Engineer: The target is an HTH cro/C1-type domain-containing protein: MNYQLISKRVKEIRTDILKMSQSEFINALGLKSKSAVSMWENEEMDKCPSRKTSLDIAKLANVSVAYVLGESDEKNPITSAQDEFEELITQFREKDPEKQKEIMKLFKDLMRITGG

The starting binder is a nanobody: QWQLVESGGGLVQAGGSLRLSCTASGFTVSDYTNGWYRQTAGNEREWVAFITTGGSTDYADSVKGRFTISRDNAKNTVYLQMNSLKPEDTAVYYCATEIEEDDTGSYYWGQGTPVTVSS

Structure prediction before any mutation:
């Protein structure tokens, strides 16, 4: 975890992208603690949003969760069908073989319809 | 008391595969977000993958398409399947469970399992 980078990213998202006060940010996210945002933004406290709250921040600001957590420099949310497709492949692998066959048939039909 | 025990690390040649296991005791893994991190000497721990309570997964760009995180709730175990291993994957791999308190995350860590990928 790079807590200093996360602190900078949370503050940047709040002030520069969303243009919100800490109180507005707390309210928009429905946060339980009134001190959470100040703790996250304090580079000396080693505190960060939970993964769940980071997803909420990412959705609110229209940025990637990886950007919020300092795991990538790419701000854009999942912007390629490939990233969404990789998530679907994970779900696909957990299905039984009969369901997998059904899903592949539907996917091939969809690719044919939208390709034309 | 909580425990996370990693296993499955070792020495493997480039292009090979390993499956890491992280078995939890004292809590149910499916109640939490779980992840894999890795660390080389002199560097910060690098995030590798996570799996949420709902089963959604995500991966660091450097491992996408090669690594797969999964969970077996009956065995209370999280896995990392590592395929097409490269020398740069050499690290100590840590299992982690996220503990959320009032929207803030903290982590419970395993002791780590070393992985060495030779060229």
């Amino acid at each position: 975890m790079n807590y200093q980078l996360i602190s900078k990213r949370v503050k940047e998202i709040r002030t520069d992208i969303l243009k919100m006060s800490q109180s507005e940010f707390i309210n928009a996210l429905g946060l339980k603690s009134k001190s959470a945002v100040s703790m996250w933004e304090n580079e000396e406290m080693d505190k960060c949003p939970s993964r769940k709250t980071s997803l909420d921040i990412a959705k609110l600001a229209n940025v990637s969760v990886a950007y919020v957590l300092g795991e990538s420099d790419e701000k854009n949310p999942i912007t390629s069908a490939q990233d969404e497709f990789e998530e679907l492949i994970t779900q696909f692998r957990e299905k039984d073989p009969e369901k997998q066959k059904e899903i592949m048939k539907l996917f091939k039909d969809l690719m044919r319809i939208t390709g034309g | 008391q909580w425990q996370l025990v990693e296993s499955g690390g070792g020495l493997v040649q480039a292009g090979g595969s390993l499956r890491l296991s992280c078995t939890a005791s004292g809590f149910t893994v499916s109640d939490y977000t779980n992840g894999w991190y890795r660390q080389t000497a002199g560097n910060e721990r690098e995030w590798v993958a996570f799996i949420t309570t709902g089963g959604s997964t995500d991966y660091a760009d450097s491992v996408k398409g090669r690594f797969t995180i999964s969970r077996d709730n009956a065995k209370n175990t999280v896995y990392l399947q590592m395929n097409s291993l490269k020398p740069e994957d050499t690290a100590v791999y840590y299992c982690a469970t996220e503990i959320e308190e009032d929207d803030t995350g903290s982590y419970y860590w395993g002791q780590g399992t070393p992985v060495t990928v030779s060229s």

Where is the site?

Analyst: It spans the target's helical residues Tyr3, Ala36, Met39, Trp40, Arg51, Thr53 and Asp83, and loop residues including Met1, Asn2, Leu31 to Ser33 and Asp46 to Ser50. All structures and outcomes here are computed predictions, not measurements. Numbering is sequential along each chain, with no antibody scheme.

Engineer: What happens with arginine in place of the binder's Ser56 and leucine in place of Asp103?

Analyst: Predicted affinity is lower. CDR2 gains a positive charge and CDR3 loses a negative one, but neither this variant nor the start docks reliably enough for contacts to explain the result.

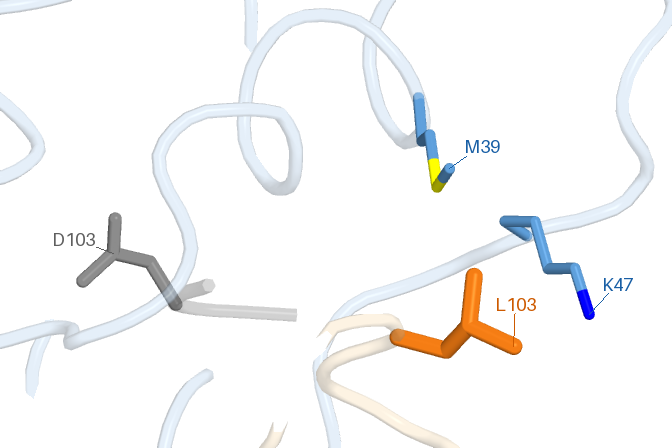
Leucine (orange) in place of Asp103 (gray), with the binders superposed and target Met39 and Lys47 in blue. Each close-up shows one of several predicted models, with close polar atoms joined by dashes; only those that persist from model to model count as bonds in the text.

Engineer: And tryptophan in place of Phe50, with leucine in place of Glu98?

Analyst: The predicted effect is negative. These mutations enlarge a CDR2 ring and remove a CDR3 charge, and the binder's placement stays uncertain.

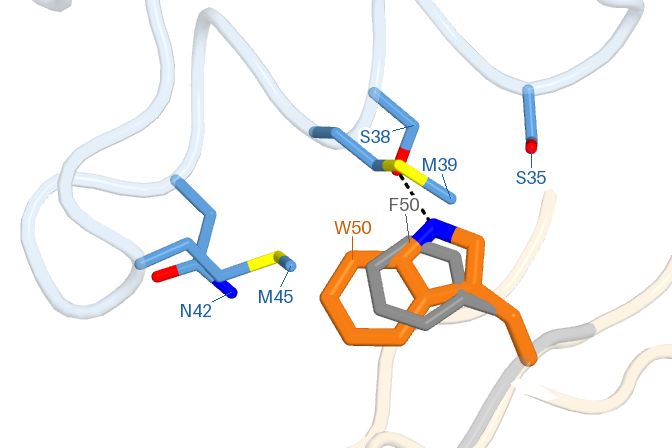
Tryptophan in place of Phe50, superposed near target Ser35, Ser38, Met39, Asn42 and Met45.

Engineer: What about valine in place of Thr104?

Analyst: It lowers predicted affinity. A methyl replaces a hydroxyl in CDR3, with no dependable pose to show what either touches.

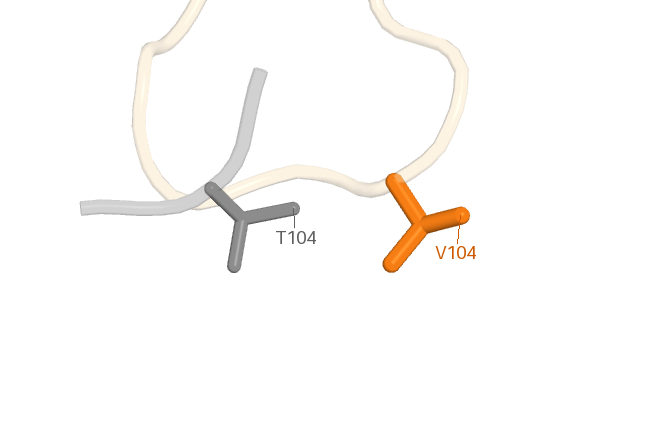
Valine in place of Thr104, superposed, with no target residue close enough to draw.

Engineer: Valine in place of Asp103?

Analyst: The predicted effect is negative. This single mutation suggests that aspartate suits the position better than a branched hydrocarbon, though no trustworthy contacts say why.

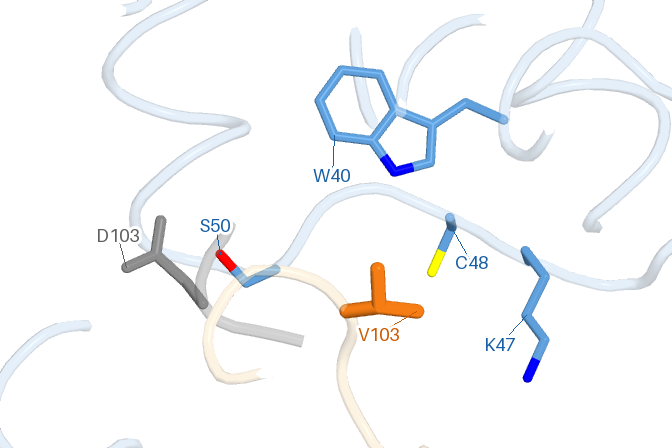
Valine in place of Asp103, superposed near target Trp40, Lys47, Cys48 and Ser50.

Engineer: How about tryptophan in place of Phe50 and methionine in place of Thr104?

Analyst: Predicted affinity comes out lower. The added bulk in CDR2 and CDR3 yields no settled pose, and the start remains the incumbent, the best design so far.

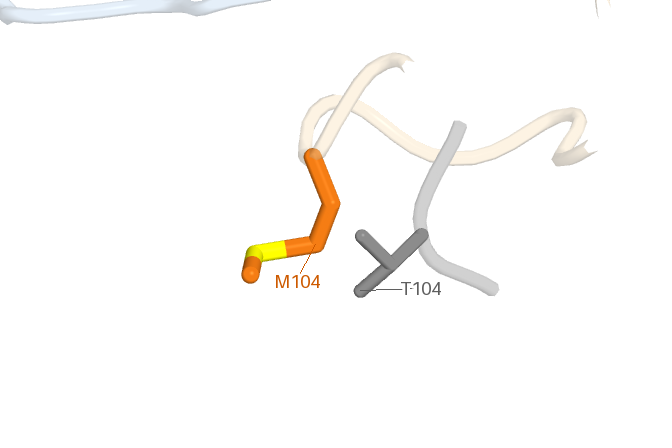
Methionine in place of Thr104, superposed, with no target residue within drawing range.

Engineer: What follows from glutamate in place of Asp58 and alanine in place of Gly105?

Analyst: The predicted effect is positive, and both mutations enter the incumbent. A credible pose now appears. In CDR3, Ala105 rests against target Ser50 and forms a backbone-to-backbone hydrogen bond with target Cys48, while Glu58 in CDR2 has no lasting contact. Alanine is less flexible than glycine and may steady that pairing, though this trial alone cannot assign the credit.

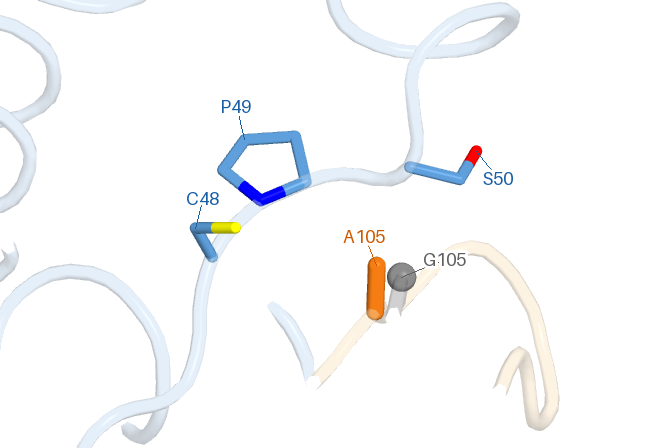
Alanine in place of Gly105, beside target Cys48, Pro49 and Ser50.

Engineer: And lysine in place of Asp103, with glutamine in place of Thr104?

Analyst: Predicted affinity is far lower. In the incumbent, Asp103 lies against target Leu31 and Thr53 and hydrogen-bonds to the backbone of target Lys32, while its own backbone bonds to target Ser50 and Thr53. Thr104 hydrogen-bonds to target Trp40 and touches target Lys47. The variant has no reliable pose, perhaps because reversed charge and longer side chains disrupt this network.

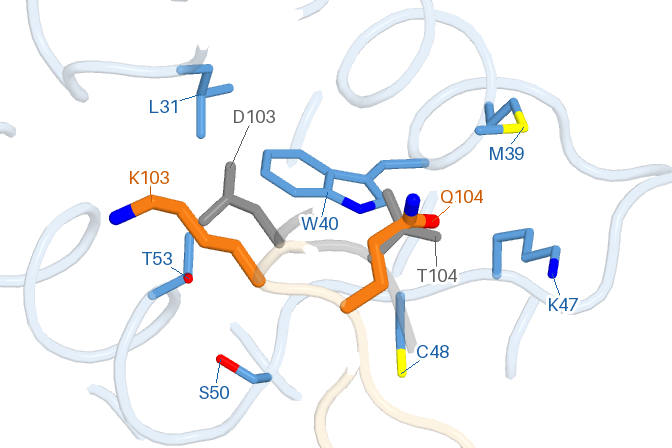
Lysine in place of Asp103 and glutamine in place of Thr104, near target Leu31, Trp40, Lys47 and Thr53.

Engineer: What about tyrosine in place of Ile99 and valine in place of Thr104?

Analyst: Predicted affinity is about the same, so the incumbent stays. Neither residue at CDR3 position 99 holds a contact. Val104 gives up threonine's bond to target Trp40 and sits against target Ala36, Met39 and Lys47. Nearby, Asp103 gains hydrogen bonds to target Ser33 and Trp40 but loses one to target Ser50. These gains and losses may cancel.

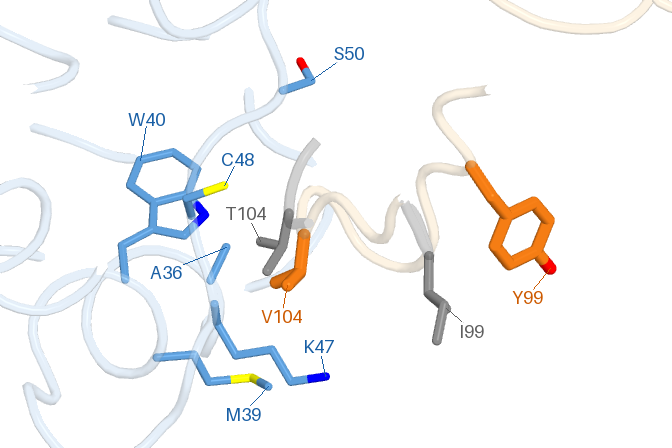
Valine in place of Thr104 and tyrosine in place of Ile99, with target Ala36, Met39, Trp40 and Lys47.

Engineer: And aspartate in place of Glu58, with valine in place of Thr104?

Analyst: Predicted affinity is higher, and both are carried forward. Position 58 regains its starting residue, still without steady contact. Val104 again meets target Ala36, Met39 and Lys47, whose nonpolar portions plausibly suit it, and Asp103 trades hydrogen bonds as before. The gain comes despite binder Asp61 approaching the like-charged target Asp83, and cannot be assigned to either mutation.

This design differs from the earlier valine-only variant solely by Ala105. That supports the alanine, and suggests valine may need a loop already held in position.

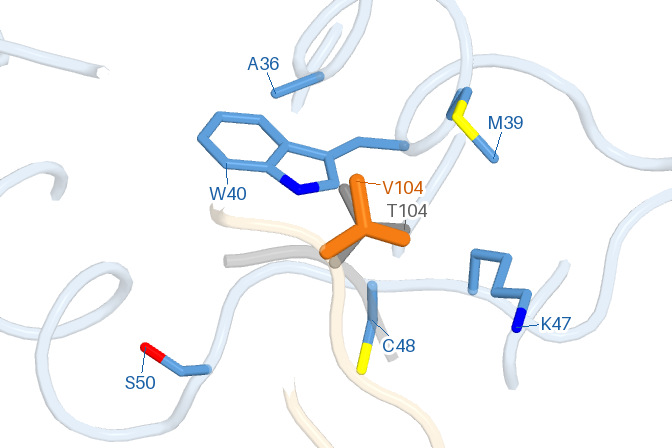
Valine in place of Thr104, among target Ala36, Met39, Trp40 and Lys47.

Engineer: Asparagine in place of Ser106?

Analyst: The predicted effect is neutral, and serine stays. Both small polar residues only graze target Tyr3, Asp46 and Lys47, so little seems to depend on this CDR3 exchange.

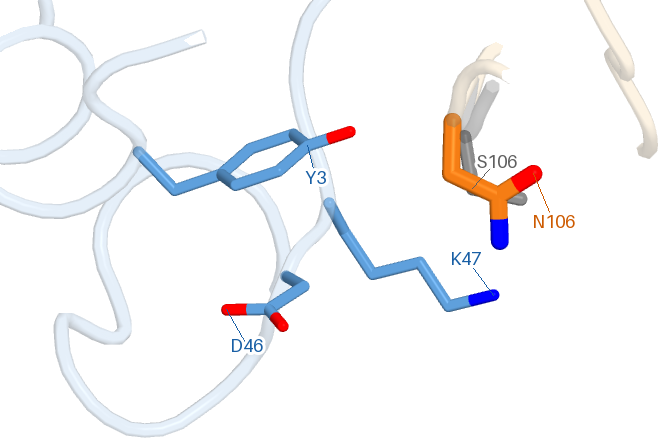
Asparagine in place of Ser106, near target Tyr3, Asp46 and Lys47.

Engineer: How about methionine in place of Asp103 and isoleucine in place of Tyr107?

Analyst: The predicted effect is strongly negative. Asp103 hydrogen-bonds to the target backbone at Lys32 and Ser33, and Tyr107, also in CDR3, lies against target Met1 and Cys48. The variant no longer docks convincingly, and losing either the carboxylate or the ring could be responsible.

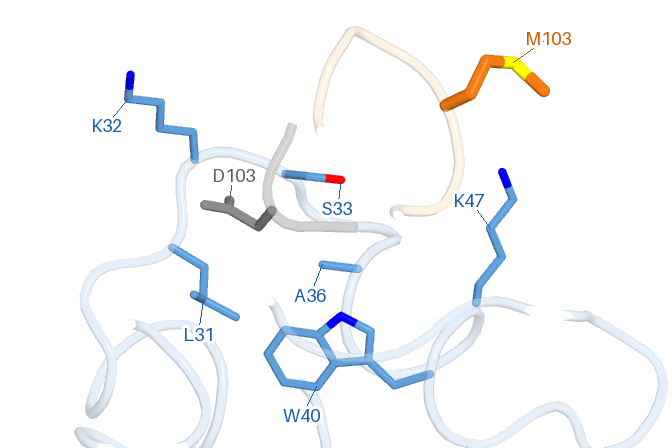
Methionine in place of Asp103, superposed near target Leu31, Lys32, Ser33 and Trp40.

Engineer: Asparagine in place of Tyr59, with methionine in place of Tyr107?

Analyst: Predicted affinity is much lower, and the pose becomes uncertain. Tyr59 in CDR2 has no stable target contact, so suspicion falls on position 107, where a flexible chain may poorly replace a flat ring against target Met1 and Cys48.

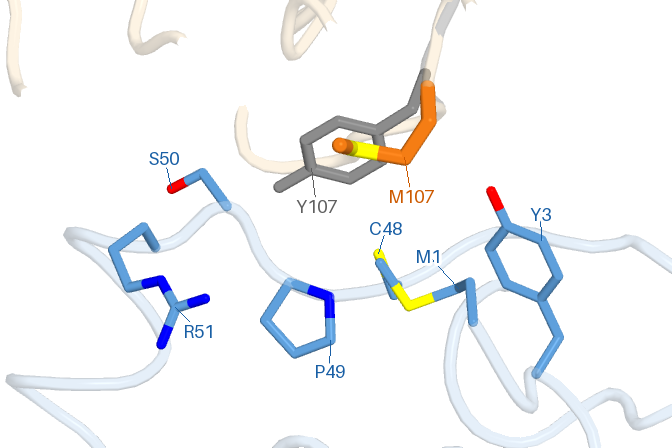
Methionine in place of Tyr107, with target Met1, Tyr3 and Cys48 to Arg51.

Engineer: And arginine in place of Tyr59, with valine in place of Tyr107?

Analyst: This pair has a large negative predicted effect and leaves no dependable pose. Valine may be too short to cover the surface that Tyr107 does, although the mutation at 59 could also contribute.

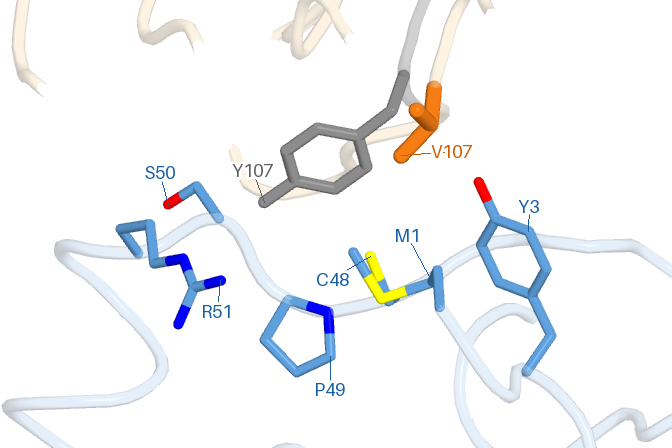
Valine in place of Tyr107, with target Met1, Tyr3 and Cys48 to Arg51.

Engineer: What does glutamine in place of Tyr107 do?

Analyst: Predicted affinity is far lower. Replacing this tyrosine is enough by itself to unsettle the pose. Since the variants with isoleucine, methionine and valine also fare badly, I infer that target Met1 and Cys48 favor a broad aromatic face.

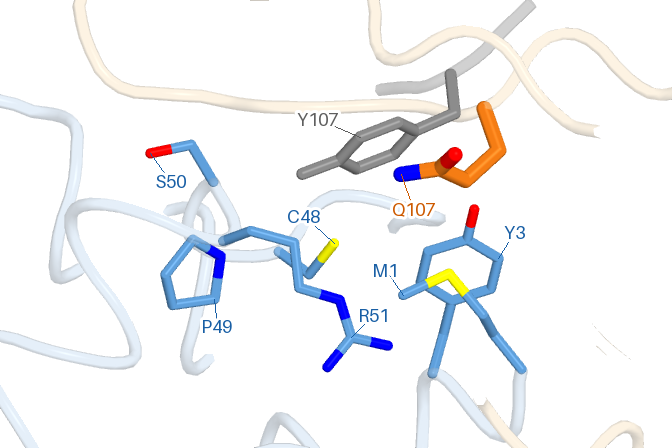
Glutamine in place of Tyr107, with target Met1, Tyr3 and Cys48 to Arg51.

Engineer: What about arginine in place of Thr57 and histidine in place of Glu98?

Analyst: The predicted effect is sharply negative. Thr57 in CDR2 has no persistent contact, whereas Glu98 touches target Ser50 and hydrogen-bonds to the backbone of target Arg51. The variant cannot be placed with confidence. Histidine may fail to reproduce that bond, but the new arginine is not ruled out.

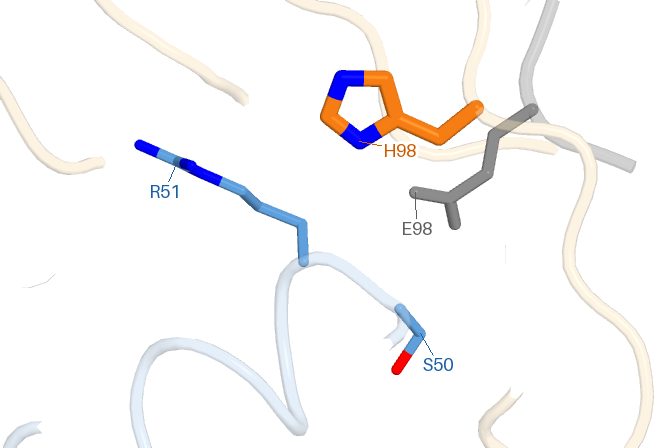
Histidine in place of Glu98, beside target Ser50 and Arg51.

Engineer: Serine in place of Thr33?

Analyst: Predicted affinity is far higher, making this the incumbent. Neither residue at this CDR1 position touches the target consistently, so the contacts do not explain the gain. Removing a methyl might let the binder's loops settle differently, but that is conjecture.

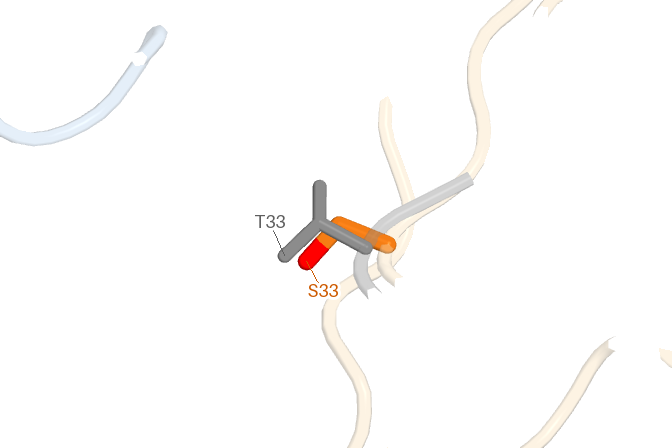
Serine in place of Thr33, with no target residue near enough to draw.

Engineer: And valine in place of Asp103, with tryptophan in place of Ala105?

Analyst: The predicted effect is strongly negative, and the incumbent stands. Valine cannot make aspartate's side-chain bonds to target Lys32 and Ser33, and tryptophan may crowd the spot where Ala105 fits against target Cys48 and Ser50. Either could account for the loss of a reliable pose.

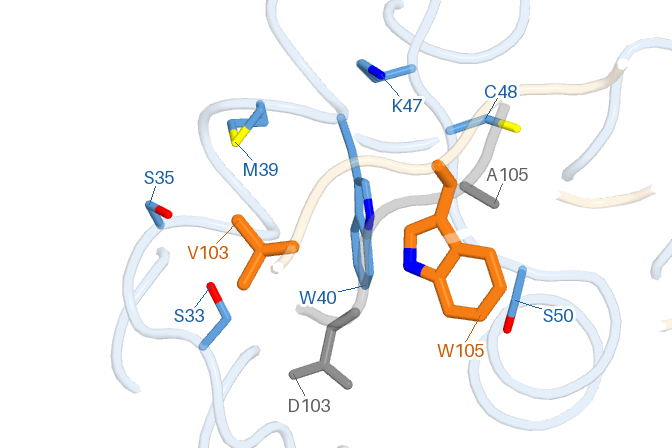
Valine in place of Asp103 and tryptophan in place of Ala105, superposed near target Ser33, Trp40, Cys48 and Ser50.

Engineer: Which design is best overall?

Analyst: The one with serine in place of Thr33, valine in place of Thr104 and alanine in place of Gly105: QWQLVESGGGLVQAGGSLRLSCTASGFTVSDYSNGWYRQTAGNEREWVAFITTGGSTDYADSVKGRFTISRDNAKNTVYLQMNSLKPEDTAVYYCATEIEEDDVASYYWGQGTPVTVSS

Its predicted affinity is far higher than the start's, and its interface is modelled with moderate confidence.

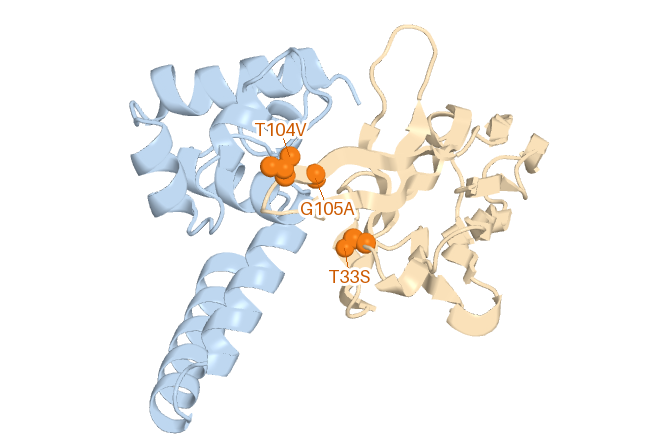
The whole final complex, with the target pale blue, the binder pale orange, and binder Ser33, Val104 and Ala105 as orange spheres.

Engineer: What does this target want from a binder?

Analyst: The predictions favor a CDR3 that hydrogen-bonds to the target's backbone and covers the nonpolar surface beside it. That means carboxylates at binder positions 98 and 103, reaching the backbone of target Arg51 and of Lys32 and Ser33 respectively. It also means a small alanine at 105 paired with target Cys48, a compact valine at 104 against target Ala36, Met39 and Trp40 when that alanine is present, and tyrosine at 107 over target Met1 and Cys48. Serine is favored at 33 despite having no steady contact.

Around this core, binder Tyr37 and Trp109 meet target Met1, binder Trp47 and Phe50 lie against target Arg51, and binder Lys64 forms a salt bridge with target Asp83, though no trial isolates their contributions.

The predictions most directly disfavor replacing Tyr107 or Asp103. Variants that replace Glu98, enlarge Phe50 or add bulk at 104 or 105 also have lower predicted affinity, but those cautions rest on paired mutations.